# Tuning a minibinder against a WXG100 family protein

The target is a WXG100 family type VII secretion target from Promicromonospora.

Target sequence: MPSATLSPEEFRVQLGQLRAAIGAVRREHATITAAMGQVETEFARAKEAWSTPAALTYEDVQKWFEHAAHELEELLAEMTRRMQHSYEVYRDVEERNSRNLSPQHNQQNGR

Starting binder: NSELFALFVAVLRNIRKILKEIKSILKKIRDAAEDDDDDDDDDDDEGERLFPRLIKGVIAFKKFLKSLRSLFYSLIQ

The two are predicted to dock like this:
Amino acid sequence: MPSATLSPEEFRVQLGQLRAAIGAVRREHATITAAMGQVETEFARAKEAWSTPAALTYEDVQKWFEHAAHELEELLAEMTRRMQHSYEVYRDVEERNSRNLSPQHNQQNGR
Amino acid sequence: NSELFALFVAVLRNIRKILKEIKSILKKIRDAAEDDDDDDDDDDDEGERLFPRLIKGVIAFKKFLKSLRSLFYSLIQ
């Protein structure tokens, strides 16, 4: 569709697809955050039951997981924030374009 | 694009799966430690050295984290 006809329907469809993708990422982010918390709880519970001196290597694996989980949470939070911001920028452009556009019979040649 | 987002979601789902596996392994470790006089349980007989499995799970978790980071930086350039 030529841009000269001022038809934003294709852009609106792509914007909807972006919003759906962000929604899927947000759902996975929430599930992953909850799962990491559950794993940390199970690490602590198993450590309490495992009271032998060999627990030293167990604690190393626990700390290794906790460091990686913290890193993942930071990454997911930044990903989600940037994706949401990008969506809002495109949404604002689409809303401004819809407000500035008029039906063909109202258009004054502003392309 | 849509392929890149599909890749993101797939990696996230794999991370979720490996977190569930790590949780399951930890529960089995706890159950084994609390049930040390169990003499005739039906072990699941997959060569269950639980601690090596836990280490493998954390390694897989870090691999998927690295993949996710790489994909994210590709998206933002």

Every structure here, and every gain, loss or tie in binding, is a computational estimate rather than a measurement.

## Round 1

What is the expected effect of the binder mutations F51→Q and L65→V, with the starting design as parent?

Result: Probably improved binding, so this variant becomes the parent.

Both positions lie in the binder's second helix. F51 rests against target T57, Y58 and V61, whereas the polar Q51 meets target W50. The shorter V65 keeps target E71 and L72 but leaves A68, and binder V58 picks up target V61. Smaller side chains may let the helix settle better, though the contacts do not single out either mutation.

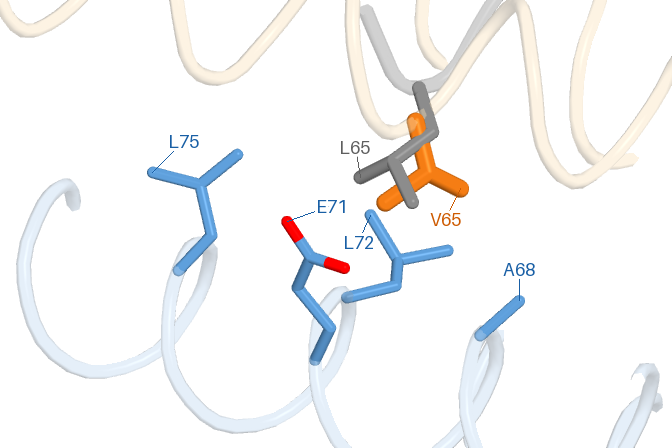
L65→V beside target A68, E71, L72 and L75, with the old side chain gray, the new one orange and target residues blue. These views use one predicted model apiece and draw its polar contacts as dashes; the description keeps to bonds found in a majority of the models.

## Round 2

Does the I59→V, Y73→R variant retain, exceed or fall short of the parent's predicted binding?

Result: It retains it, and the parent stays.

Isoleucine and valine at 59 both only graze target W64, and neither residue at 73 makes lasting contact. These second-helix positions seem too peripheral for the changes to matter.

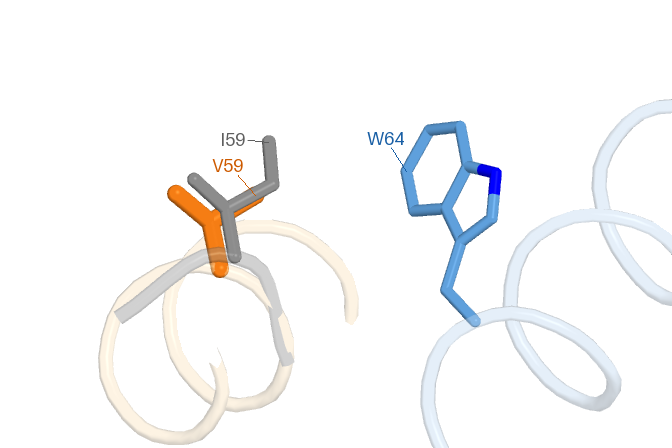
I59→V next to target W64.

## Round 3

How does the I29→M, F72→V variant fare against the parent?

Result: About equally in the prediction, so neither mutation is kept.

In the first helix, M29 lies against target W50 just as isoleucine does. In the second, F72 covers target L75, E78, M79 and R82, all of which valine loses. Binder R69 gains target L75 and binder L75 gains target M79, so neighbours may be compensating for the missing ring.

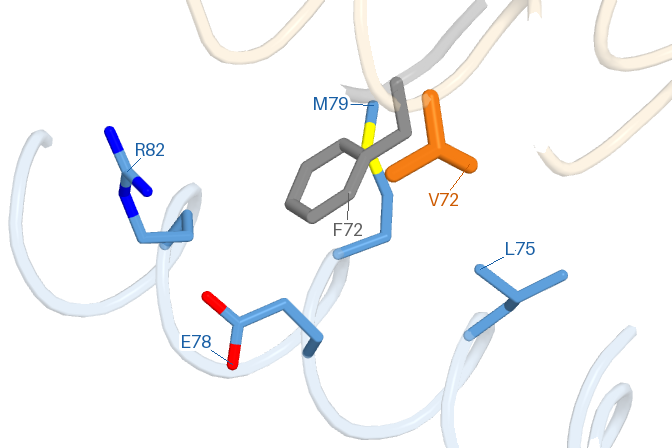
F72→V with target L75, E78, M79 and R82.

## Round 4

What binding outcome is expected from R30→Q with F61→L?

Result: Probably diminished binding, and the parent stands.

R30, in the first helix, forms a salt bridge with target E42 and lies along R45 and A46; glutamine keeps only A46. F61, in the second, contacts target F65, A68, A69 and L72; leucine reaches only F65 and A68. Binder K62 also loses target A68. Poorer filling of this hydrophobic patch is a plausible cause, but the two mutations are not separated.

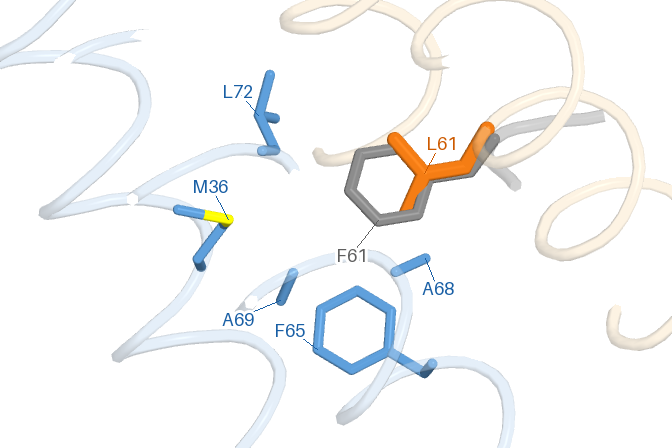
F61→L among target M36, F65, A68, A69 and L72.

## Round 5

With K62→E and F72→Y, does predicted binding match, exceed or fall short of the parent's?

Result: It matches it, and the parent is unchanged.

E62 keeps the lysine's contact with target A68 and adds packing and a hydrogen bond to W64. Y72 preserves the phenylalanine's packing while hydrogen bonding to target E78 and R82. Exposed hydrogen bonds compete with water, which may be why these bring no clear benefit.

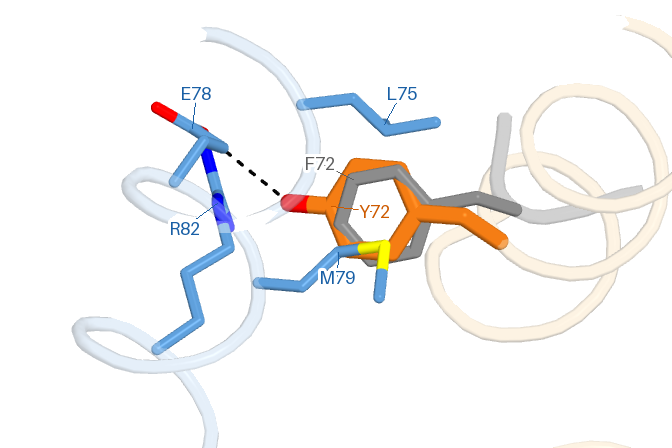
F72→Y facing target L75, E78, M79 and R82.

## Round 6

How does the variant carrying R16→K and L26→V compare with the parent?

Result: It is predicted to do about as well and is not adopted.

Both sit in the first helix. K16 preserves the salt bridge to target E28 and adds a hydrogen bond to T31, so either positive residue seems suitable. V26 holds target E42 and F43 but no longer reaches Y58. Binder I15 and L19 also lose target I32, at no evident overall cost.

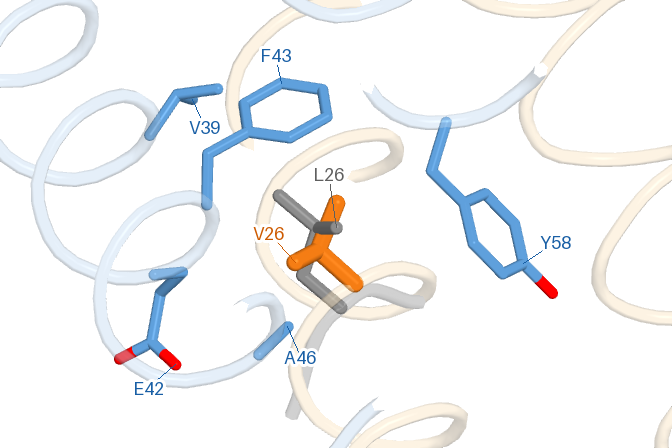
L26→V near target V39, E42, F43, A46 and Y58.

## Round 7

What are L12→M and L19→Q expected to do to binding?

Result: Probably leave it unchanged, so the parent remains.

Binder L12 touches target V25, E28, I32 and L76, while methionine keeps only V25. Binder L19 nestles against target I32, A35, M36 and F65; glutamine keeps I32 and hydrogen bonds to E28. The binder shifts, bringing its L4 onto target L18, M83 and S86. A similar outcome can evidently hide a different arrangement.

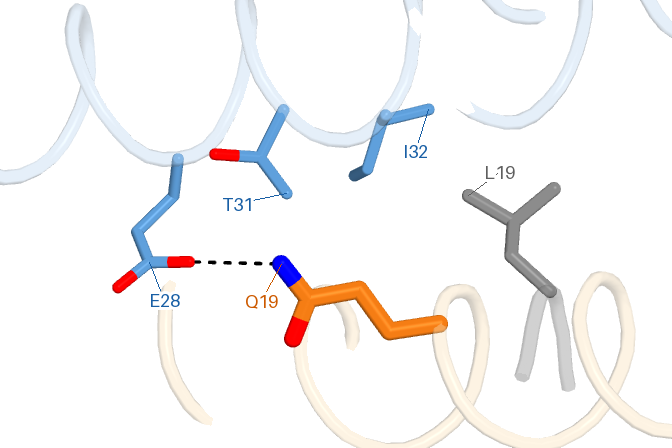
L19→Q with target E28, T31 and I32, the old binder laid onto the new pose.

## Round 8

Does Q51→M with F72→Y keep, raise or lower predicted binding?

Result: It keeps it about level, and neither is carried forward.

M51 holds target W50 and recovers T57 and Y58, which the original phenylalanine touched. Y72 packs like F72 and hydrogen bonds to target R82. Wider hydrophobic contact at 51 appears to offer little.

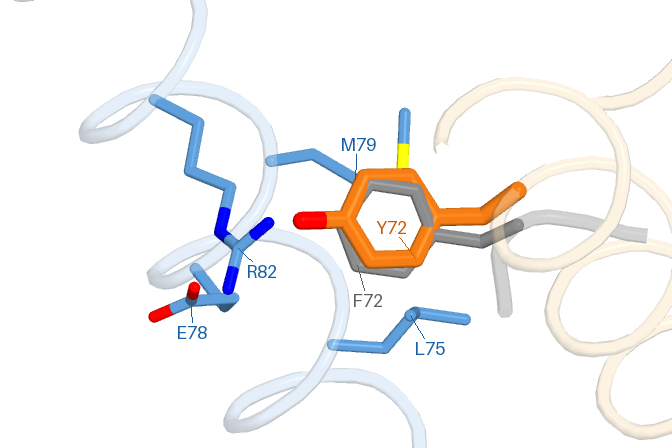
F72→Y alongside target L75, E78, M79 and R82.

## Round 9

How does the D43→A, F72→Y variant fare?

Result: About the same as the parent in the model, so the parent stays.

Position 43, in the binder's acidic loop, has no steady target contact before or after. That makes this a fairly direct look at Y72, whose hydrogen bonds to target E78 and R82 again yield no clear advantage.

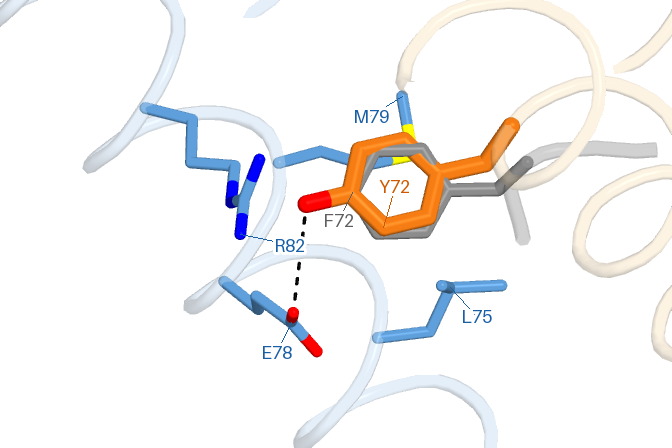
F72→Y against target L75, E78, M79 and R82.

## Round 10

What is the expected outcome of K23→H and R69→A?

Result: Probably unchanged binding, and both are set aside.

In the first helix, histidine gives up the lysine's hydrogen bond to target Q38 but still touches it and adds E42. In the second, R69 only brushes target E71 and L75, and alanine just L75. Neither positive charge looks essential.

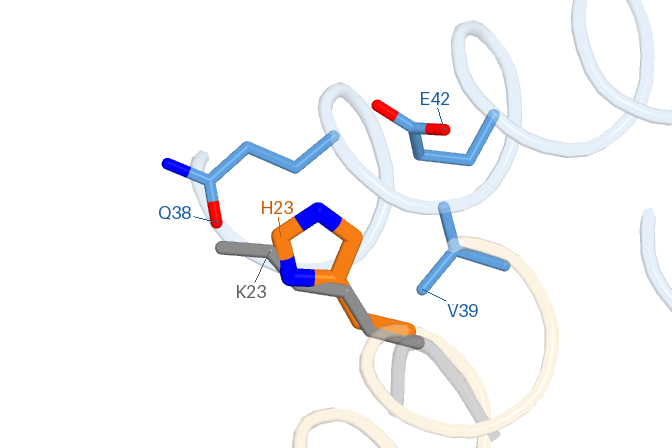
K23→H near target Q38, V39 and E42.

## Round 11

Does the L12→I, L54→E variant retain, exceed or fall short of the parent's predicted binding?

Result: It falls far short and is discarded.

The model cannot place this binder reliably, so there are no new contacts to read. In the parent, L54 sits against target F43, Y58 and V61. Putting a charge in that hydrophobic setting is a likely cause, although branched isoleucine may also fit poorly where L12 meets target V25, E28, I32 and L76.

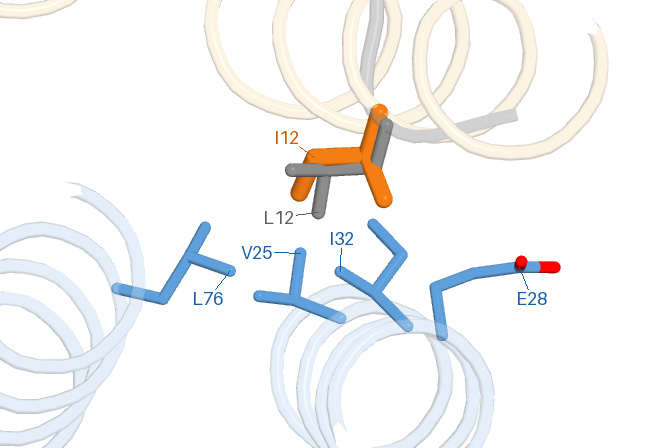
L12→I with target V25, E28, I32 and L76.

## Round 12

How does F5→L with R30→E compare with the parent?

Result: It is predicted to fare about equally, and the parent holds.

Near the start of the first helix, L5 keeps the phenylalanine's contacts with target A21 and M83. E30 replaces the salt bridge to target E42 with a like-charge encounter, yet still lies against R45. Since arginine faces its own like charge in R45, this mixed surface may favor neither sign.

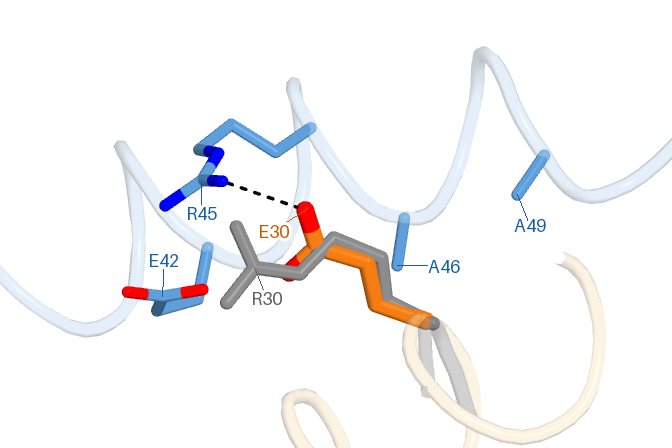
R30→E beside target E42, R45, A46 and A49.

## Round 13

What binding is expected after F8→L and R30→A?

Result: Probably much diminished binding, so the parent is kept.

The binder shifts on the target. Position 8, in the first helix, trades target M79 for L18, and A30 leaves target E42, R45 and A46 for V39. Binder L12 and I15 both lose target I32. Since round 12 tolerates losing the salt bridge, the missing F8 ring is a reasonable suspect, though alanine's small size could also matter.

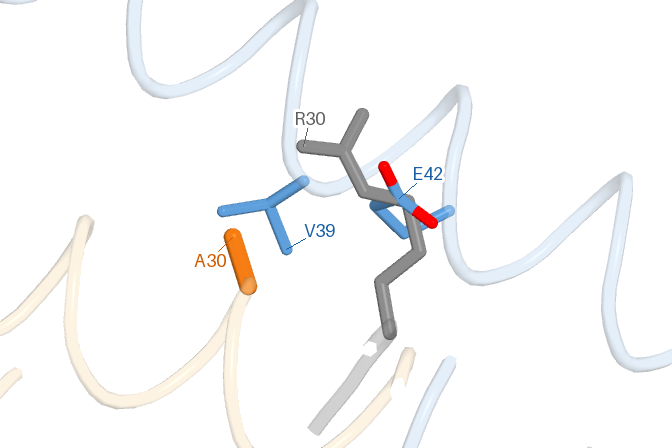
R30→A with target V39 and E42, the old binder laid onto the new pose.

## Round 14

With L19→M and L54→A, does predicted binding hold, rise or fall?

Result: It holds, and the parent stays.

M19 keeps the leucine's hydrophobic partners and adds target V39. A54 leaves target F43, Y58 and V61 for W50, while binder L26 and I29 gain target A46 and A49 respectively. Position 54 apparently does not need bulk, which points to charge as the glutamate's possible problem in round 11.

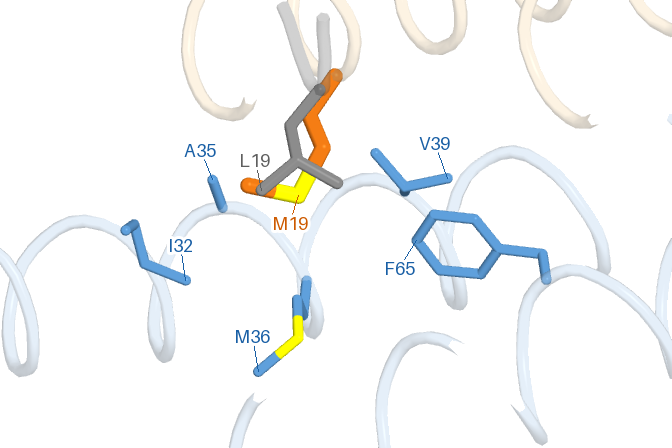
L19→M among target I32, A35, M36, V39 and F65.

## Round 15

How does the R30→K, F72→Y variant fare against the parent?

Result: About equally by prediction, so neither is kept.

Despite its charge, K30 forms no salt bridge with target E42 and touches only A46. Y72 again hydrogen bonds to target E78 and R82. The tie further suggests that the bridge is dispensable.

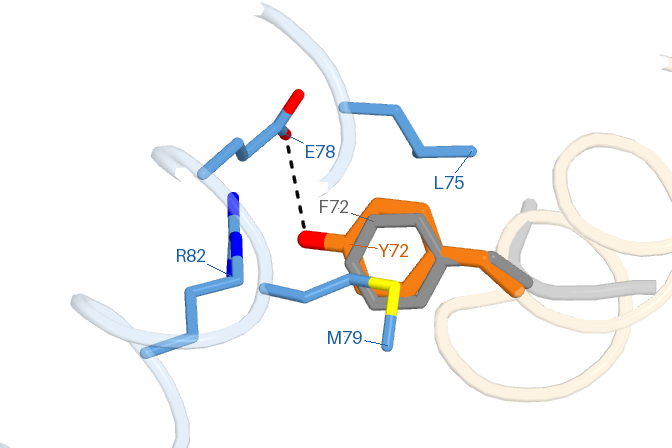
F72→Y next to target L75, E78, M79 and R82.

## Round 16

What is the expected binding outcome of V11→T with L54→A?

Result: Probably improved binding, and this variant becomes the parent.

Position 11, in the first helix, has no lasting target contact as either residue. A54 again swaps target F43, Y58 and V61 for W50. Binder I55 also gains target W50, I29 gains A49 and F8 gains L75, while I22 loses F65 and K62 loses A68. Alanine may allow a closer fit around W50, but it only ties when paired with L19→M, so it cannot take sole credit.

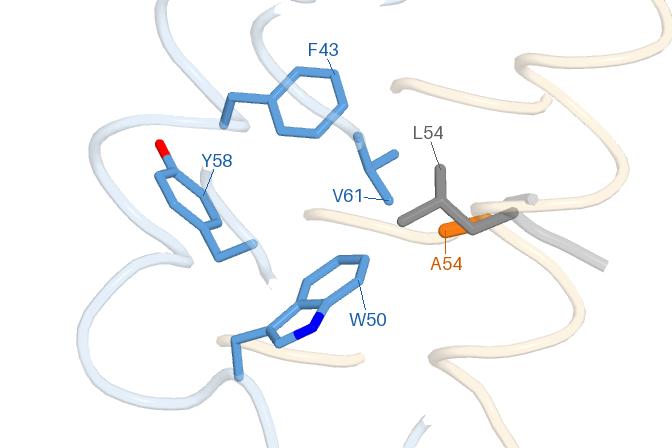
L54→A with target F43, W50, Y58 and V61.

## What this target wants

The best design carries V11→T, F51→Q, L54→A and L65→V. Its modelled interface is confident, and it is predicted to bind far better than the start.

Final binder: NSELFALFVATLRNIRKILKEIKSILKKIRDAAEDDDDDDDDDDDEGERLQPRAIKGVIAFKKFVKSLRSLFYSLIQ

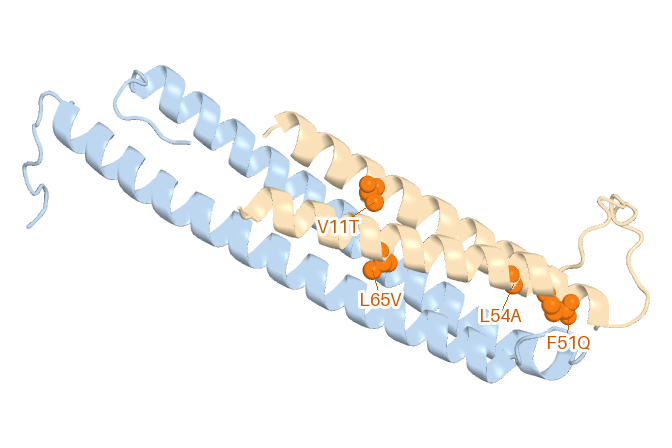
The final complex, with the target pale blue, the binder pale orange and the side chains that differ from the start as orange spheres.

The predictions favor two helices presenting a long hydrophobic face. On the binder's first helix, F5 and F8 meet target M79, L12 and I15 meet I32, and L19, I22 and L26 run along M36, V39 and F43. On the second, V58 and F61 cover target F65, and F72 lies over L75 and M79. Aromatic rings at binder 8 and 61 look worth keeping, though each was replaced only alongside a mutation at 30.

Around target W50, the favored combination is binder Q51 and a small A54, flanked by hydrophobic I29 and I55. A compact valine suits binder 65, and a positive residue at 16 pairs with target E28.

The predictions caution against a charge at binder 54, at least together with isoleucine at 12, and against shrinking 30 along with either ring at 8 or 61. Extra hydrogen bonds from binder 62 or 72 bring no clear predicted gain.